Designing a minibinder against cadherin-related family member 2

A tyrosine on an exposed strand marks this site on a cadherin domain of human cadherin-related family member 2, offering a backbone for strand pairing and a ring for packing. All structures and outcomes here are computed predictions, not experimental measurements.

Target sequence: AQVNFTGYVDEHASPRIPIDDLTMVVYDPDKGSNGTFLLSLGGPDAEAFSVSPERAVGSASVQVLVRVSALVDYERQTAMAVQVVATDSVSQNFSVAMVTIHLRDINDHRPTF

Starting binder, 75 residues: PPLSPEARRLLEELRRLLRENFPNAVITGAGAVFAAPDGTAVLILFSEASATAEQLREAIRRIREIAREARRRAQ

Folding the sequences together gives this model.
Amino acid sequence: AQVNFTGYVDEHASPRIPIDDLTMVVYDPDKGSNGTFLLSLGGPDAEAFSVSPERAVGSASVQVLVRVSALVDYERQTAMAVQVVATDSVSQNFSVAMVTIHLRDINDHRPTF
Amino acid sequence: PPLSPEARRLLEELRRLLRENFPNAVITGAGAVFAAPDGTAVLILFSEASATAEQLREAIRRIREIAREARRRAQ
């Protein structure tokens, strides 16, 4: 079985709000100052989110953040999928984490009569 | 350039450690991803052109610590 990670976010969450319950760390054992790695997002819903930091040396704790609030819409989809990609800037070696982001239905606009 | 013989051996040890302790880990020649006991996603890059034996030993130490915690929680 393949490991898949999960996190949660309220629909329409503001930009830069981090995805809840998602903890990520990257290690790049490299020659000190020569080892920069880059963080990016892939997958079908990547445009709705961003990753922080986008570059680091040696190791980093990684967050996935809301980028486009309007795309985080529970009524359109209850879960969104991204791939967190860490790439060594010298070797181009990479590692990928598959992430499912479950949306919380916060703005339930029930009709009032 | 190729890794030193010591670094190559340590990289093979790191892969073996991950395979033995995290059976759902995705392990390639370029890196790995696995879940720590608390659910943390751990991504490792195998920087084969530039990794030193010292850096690989530190990575192995960290992975052993995570694996030890996983075994403790399973009890």

The binder's second strand pairs with target T23, V25 and the tyrosine, Y27, through the backbones of A41, L43 and L45. Their side chains meet a largely nonpolar surface, while the binder's second helix reaches target Y27 and D30. Each step edits the current lead, initially this design.

Step 1. The pair V42->W and S47->K is predicted to be harmless but no help, so the starting design stays. The loop lysine forms salt bridges with target D30 and D88, while the strand tryptophan loses valine's contact with target Y27. The effects may cancel, or both may be small.

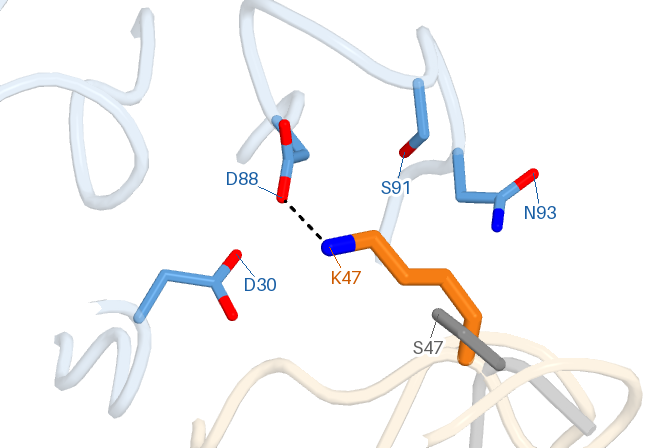
S47->K, with the old binder overlaid on the new pose, the old side chain gray, the new orange, and target D30, D88, S91 and N93 blue. The close-ups each come from a single predicted structure, whose polar contacts are dashed; the discussion ignores those that don't recur across predictions.

Step 2. With L43->I and R62->I, the design is predicted to bind more tightly and becomes the current lead. Binder I43 keeps the strand pairing and trades target S95 and V96 for A86. On the helix, I62 replaces a flexible, charged side chain with a nonpolar one, which may better suit the ring of target Y27. Neither edit can be credited alone.

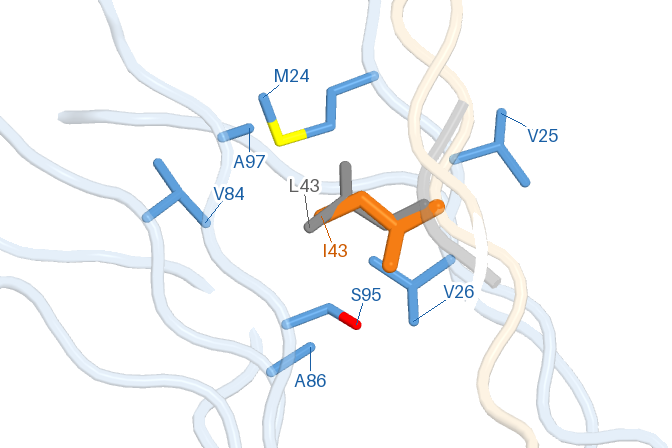
L43->I among target M24, V26, A86, S95 and A97.

Step 3. Together, A35->L, V42->I, E54->V and Q55->N rank slightly lower and are dropped. L35 gains packing against target F5, I42 stays on target Y27, and N55 still hydrogen-bonds to target D30. Valine at helix position 54 gives up a salt bridge to target K31, a possible source of the small loss.

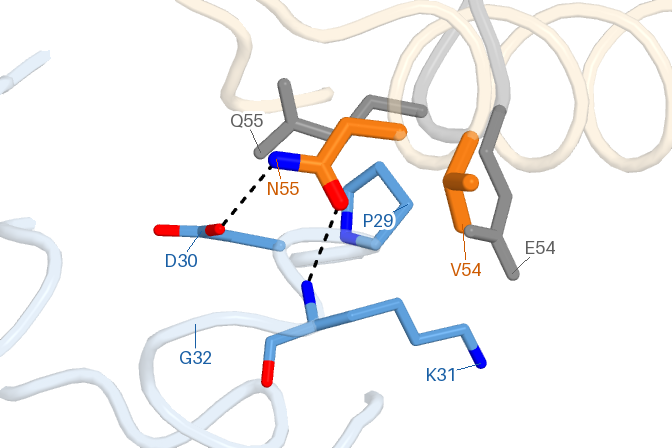
Q55->N and E54->V beside target P29, D30, K31 and G32.

Step 4. Predicted affinity is far lower after N24->V, A25->L, F34->I and E58->L, which are discarded. V24 rests against target V3 and L58 remains on target P29, while L25 and I34 only graze the target. Binder Q55 loses its hydrogen bond to target D30, but the contacts do not explain so large a fall.

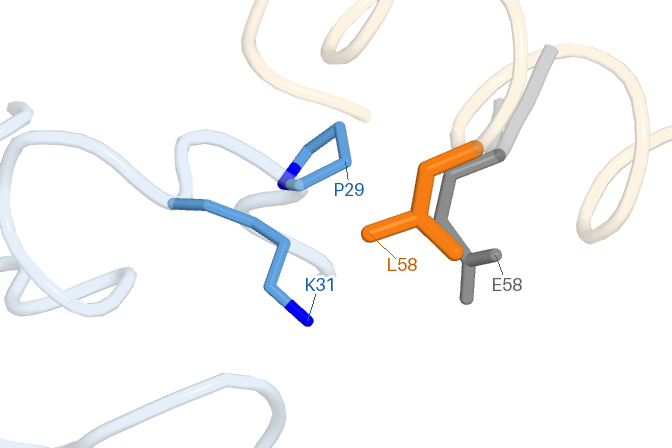
E58->L near target P29 and K31.

Step 5. The set A32->L, I44->F and Q55->E comes out behind in the prediction and is not kept. L32 hardly reaches target S95, and F44 covers target Y27 and P29 as isoleucine does. E55 replaces a hydrogen bond to target D30 with a nearby like charge, so repulsion may contribute.

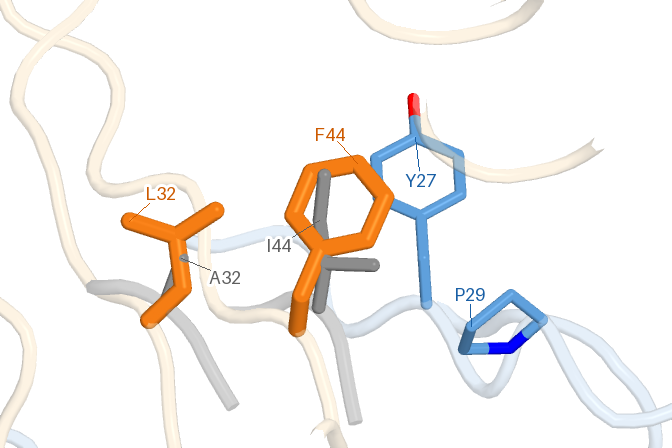
I44->F and A32->L, with target Y27 and P29.

Step 6. Combining I43->L with Q55->E leaves predicted affinity about the same, and the current lead stands. L43 touches target M24 and S95 in place of A86. E55 again sits near target D30, so either repulsion alone does not explain step 5 or leucine compensates here.

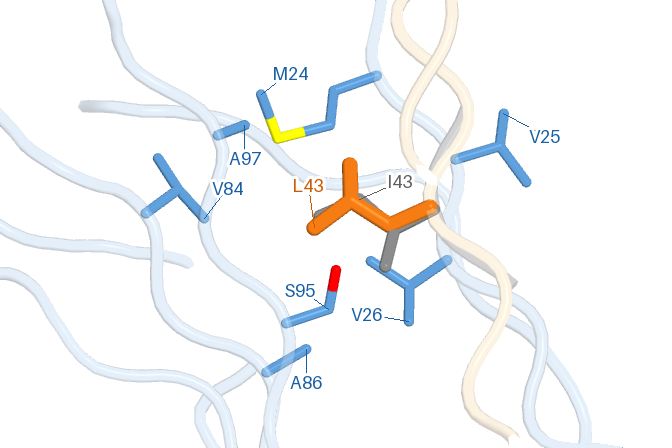
I43->L amid target M24, V26, A86, S95 and A97.

Step 7. The edits A30->V and Q55->R are predicted to be harmful and are set aside. R55 forms salt bridges with target D30 and D88, but loop residue 30 loses its packing on target F94 and its backbone hydrogen bond to target S95. New charge pairs do not guarantee a net gain.

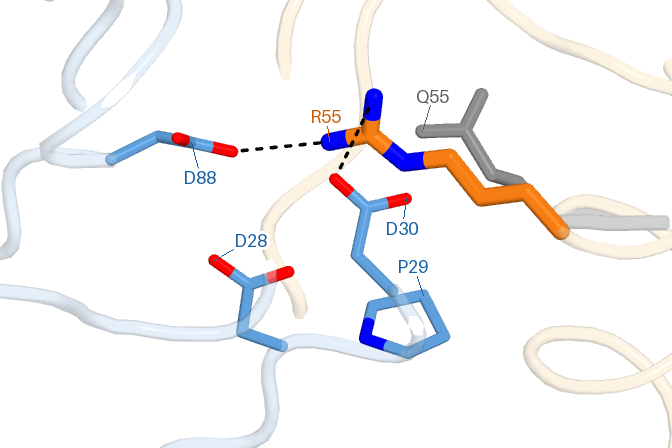
Q55->R with target D28, P29, D30 and D88.

Step 8. A design with V42->H, I43->L and I62->R ranks level with the current lead and does not replace it. Residue 42 shifts from target Y27 to V25, L43 reaches target M24, and R62 adds a hydrogen bond to target S59. Both edits of step 2 are undone at no apparent cost, so histidine may make up the difference.

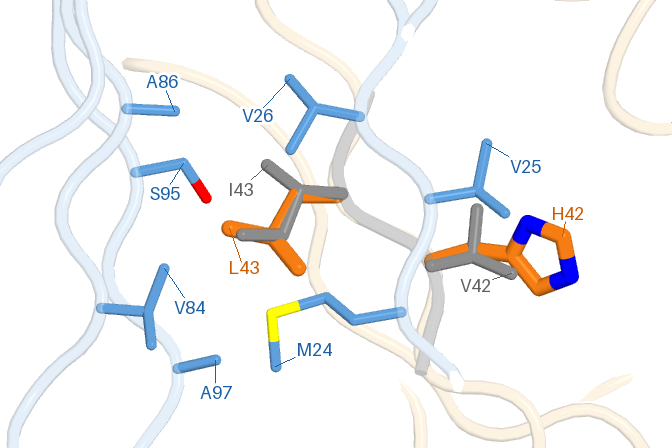
I43->L and V42->H near target M24, V25, V26 and A97.

Step 9. The prediction hardly moves with A30->G, I43->L and I44->F, and none is retained. Glycine loosens the loop's contact with target N93 and F94, whereas L43 spreads onto target M24, S95 and V96. F44 stays on target Y27 and leaves P29, and its backbone bonds to target S95.

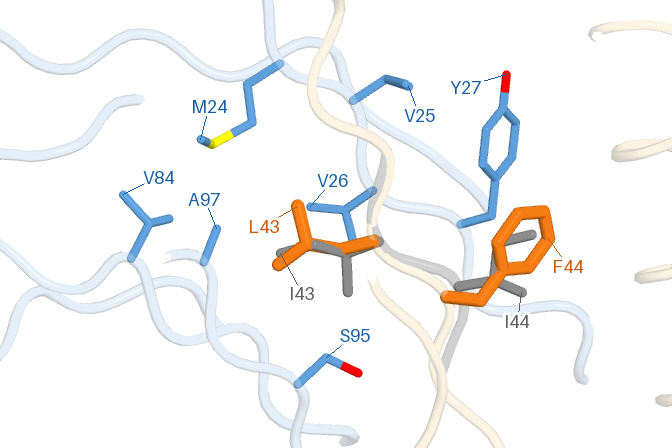
I43->L and I44->F with target M24, V26, Y27 and S95.

Step 10. Applying A30->G, I43->L, L45->I and I62->R gives another predicted tie, leaving the current lead in place. I45 keeps its backbone bond to target Y27 and its packing on target D28, F37 and A86, adding V26, T87 and N93. L43 sits as in step 9. The looser glycine loop or the return of arginine may offset this broader packing.

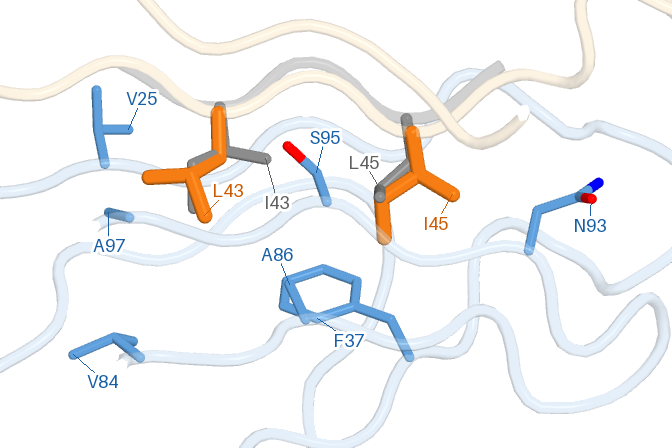
L45->I and I43->L beside target F37, A86, N93 and A97.

Step 11. With A32->L, V42->H, I43->L and L45->I, the design comes out ahead in the prediction and becomes the current lead. H42 both packs against target Y27 and hydrogen-bonds to it. L43 and I45 cover target M24, V26, F37, A86 and A97, while the backbones of binder G31 and L32 bond to target F94 and S95. Each edit has appeared earlier without a net gain, which suggests that the combination matters.

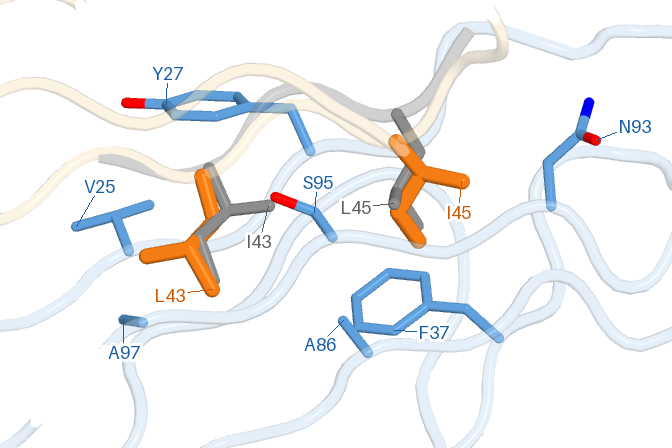
L45->I and I43->L among target Y27, F37, A86 and S95.

Step 12. The group A30->G, L32->I, H42->V and I44->F is predicted to be slightly harmful and is dropped. Valine cannot make histidine's hydrogen bond to target Y27, and residue 32 loses its backbone bond to target S95. New backbone bonds from G30 and F44 to that serine apparently fall short of compensating.

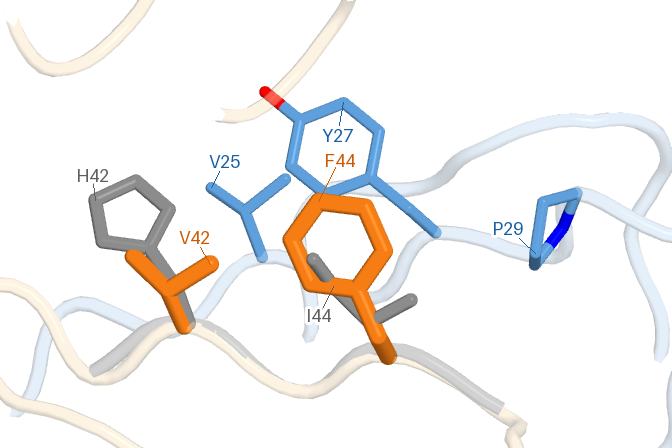
I44->F and H42->V beside target V25, Y27 and P29.

Step 13. After A30->G, L32->V and I44->F, predicted affinity is essentially unchanged, so the current lead remains. Backbone bonds to target F94 and S95 disappear, and the salt bridge to target K31 passes from binder E58 to E54. Comparison with step 12 hints that H42 is useful, although position 32 also differs.

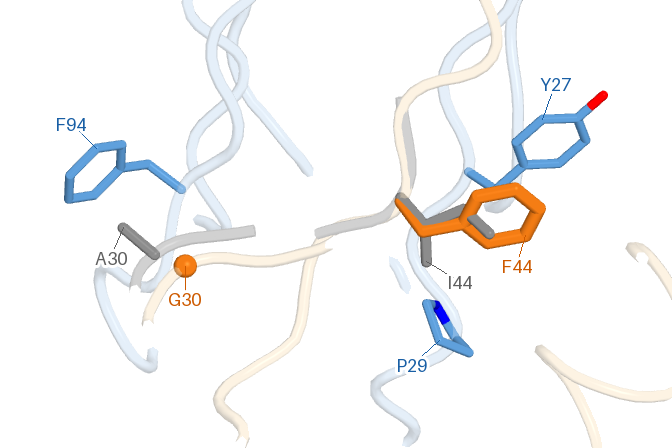
I44->F and A30->G with target Y27, P29 and F94.

Step 14. The design bearing N24->Y, L32->D, L43->E and I62->W ranks far lower and is rejected. It cannot be placed reliably on the target, so its contacts are unknown. One plausible cause is the cost of burying a charge where L43 meets nonpolar target M24, V26 and A97, but the other edits may share the blame.

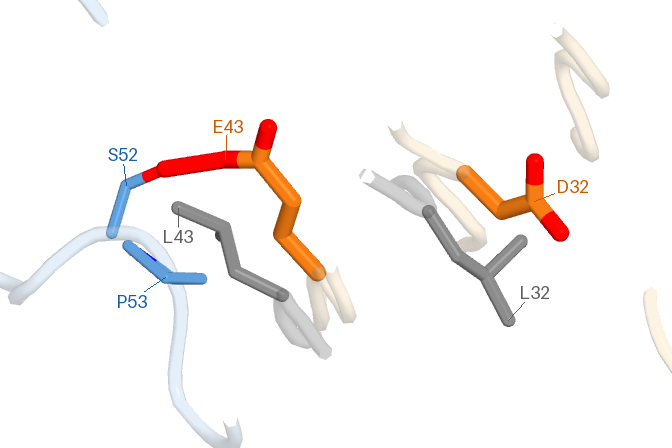
L43->E and L32->D, with the old binder overlaid on the new pose and target S52 and P53 drawn.

Step 15. The edits P1->G, I44->F and I63->V are predicted to be slightly helpful and pass into the current lead. F44 sets an aromatic ring against target Y27 and gives up target P29, which binder Q55 now touches. Positions 1 and 63 make no consistent target contact before or after, so the source of the small gain is uncertain.

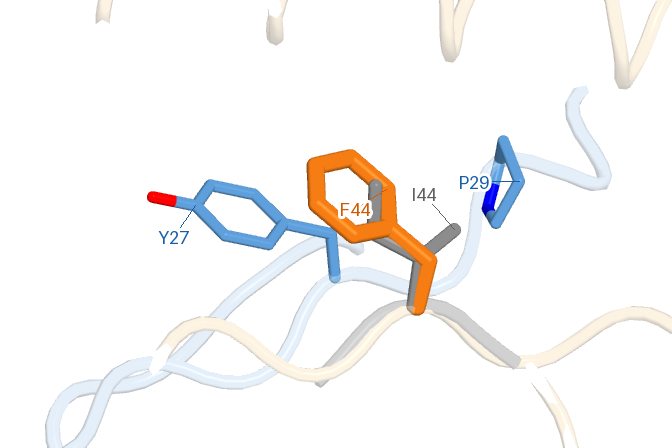
I44->F next to target Y27 and P29.

Step 16. The pair E54->T and I62->F is predicted to be harmless, with no gain, and is not adopted. T54 still touches target K31 and F62 still lies against target Y27, suggesting that these helix positions allow some variety.

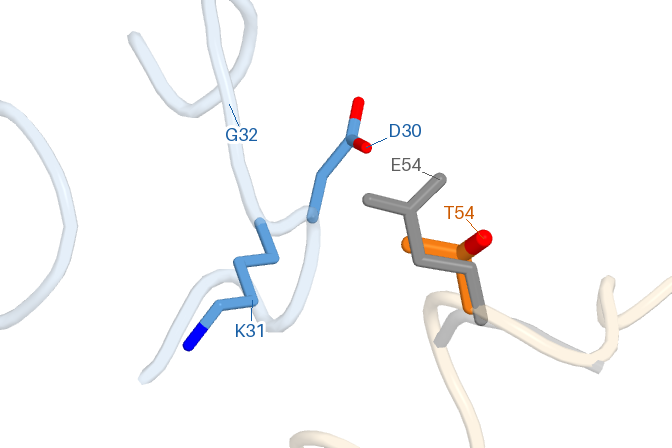
E54->T beside target D30, K31 and G32.

The best design is that of step 15, which ranks far higher than the start and has a confidently predicted interface. It carries P1->G, A32->L, V42->H, I44->F, L45->I, R62->I and I63->V.

Final binder: GPLSPEARRLLEELRRLLRENFPNAVITGAGLVFAAPDGTAHLFIFSEASATAEQLREAIRIVREIAREARRRAQ

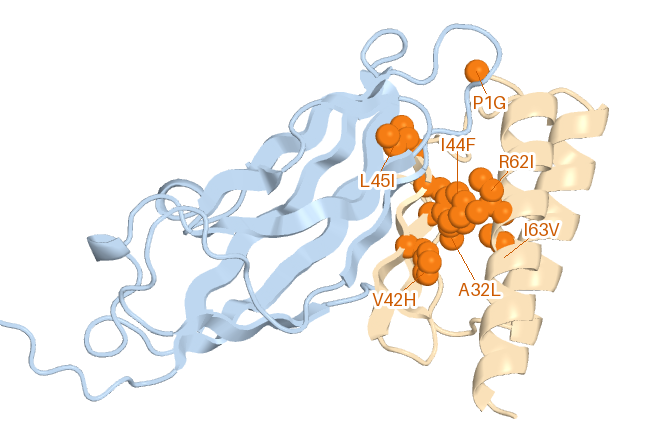
The final complex, with the target pale blue, the binder pale orange and side chains that differ from the start as orange spheres.

The predictions favor a binder strand whose positions 41, 43 and 45 pair with target T23, V25 and Y27 and carry nonpolar side chains. Alanine at 41 meets target F5 and M24, leucine or isoleucine at 43 meets target V26 and A97, and isoleucine at 45 meets target F37 and A86. In the favored combination, binder H42, F44, I62 and I66 surround target Y27, supplying a hydrogen bond and nonpolar packing. At the edges, small binder residues A30 and G31 lie along target F94, while polar E54, Q55 and E58 face the target loop from P29 to K31.

The predictions disfavor the sets that put acids at binder positions 32 and 43, make 54 or 58 nonpolar, or combine valine at 30 with arginine at 55. Because these edits arrive in groups, each warning is firmer for the set than for any single residue.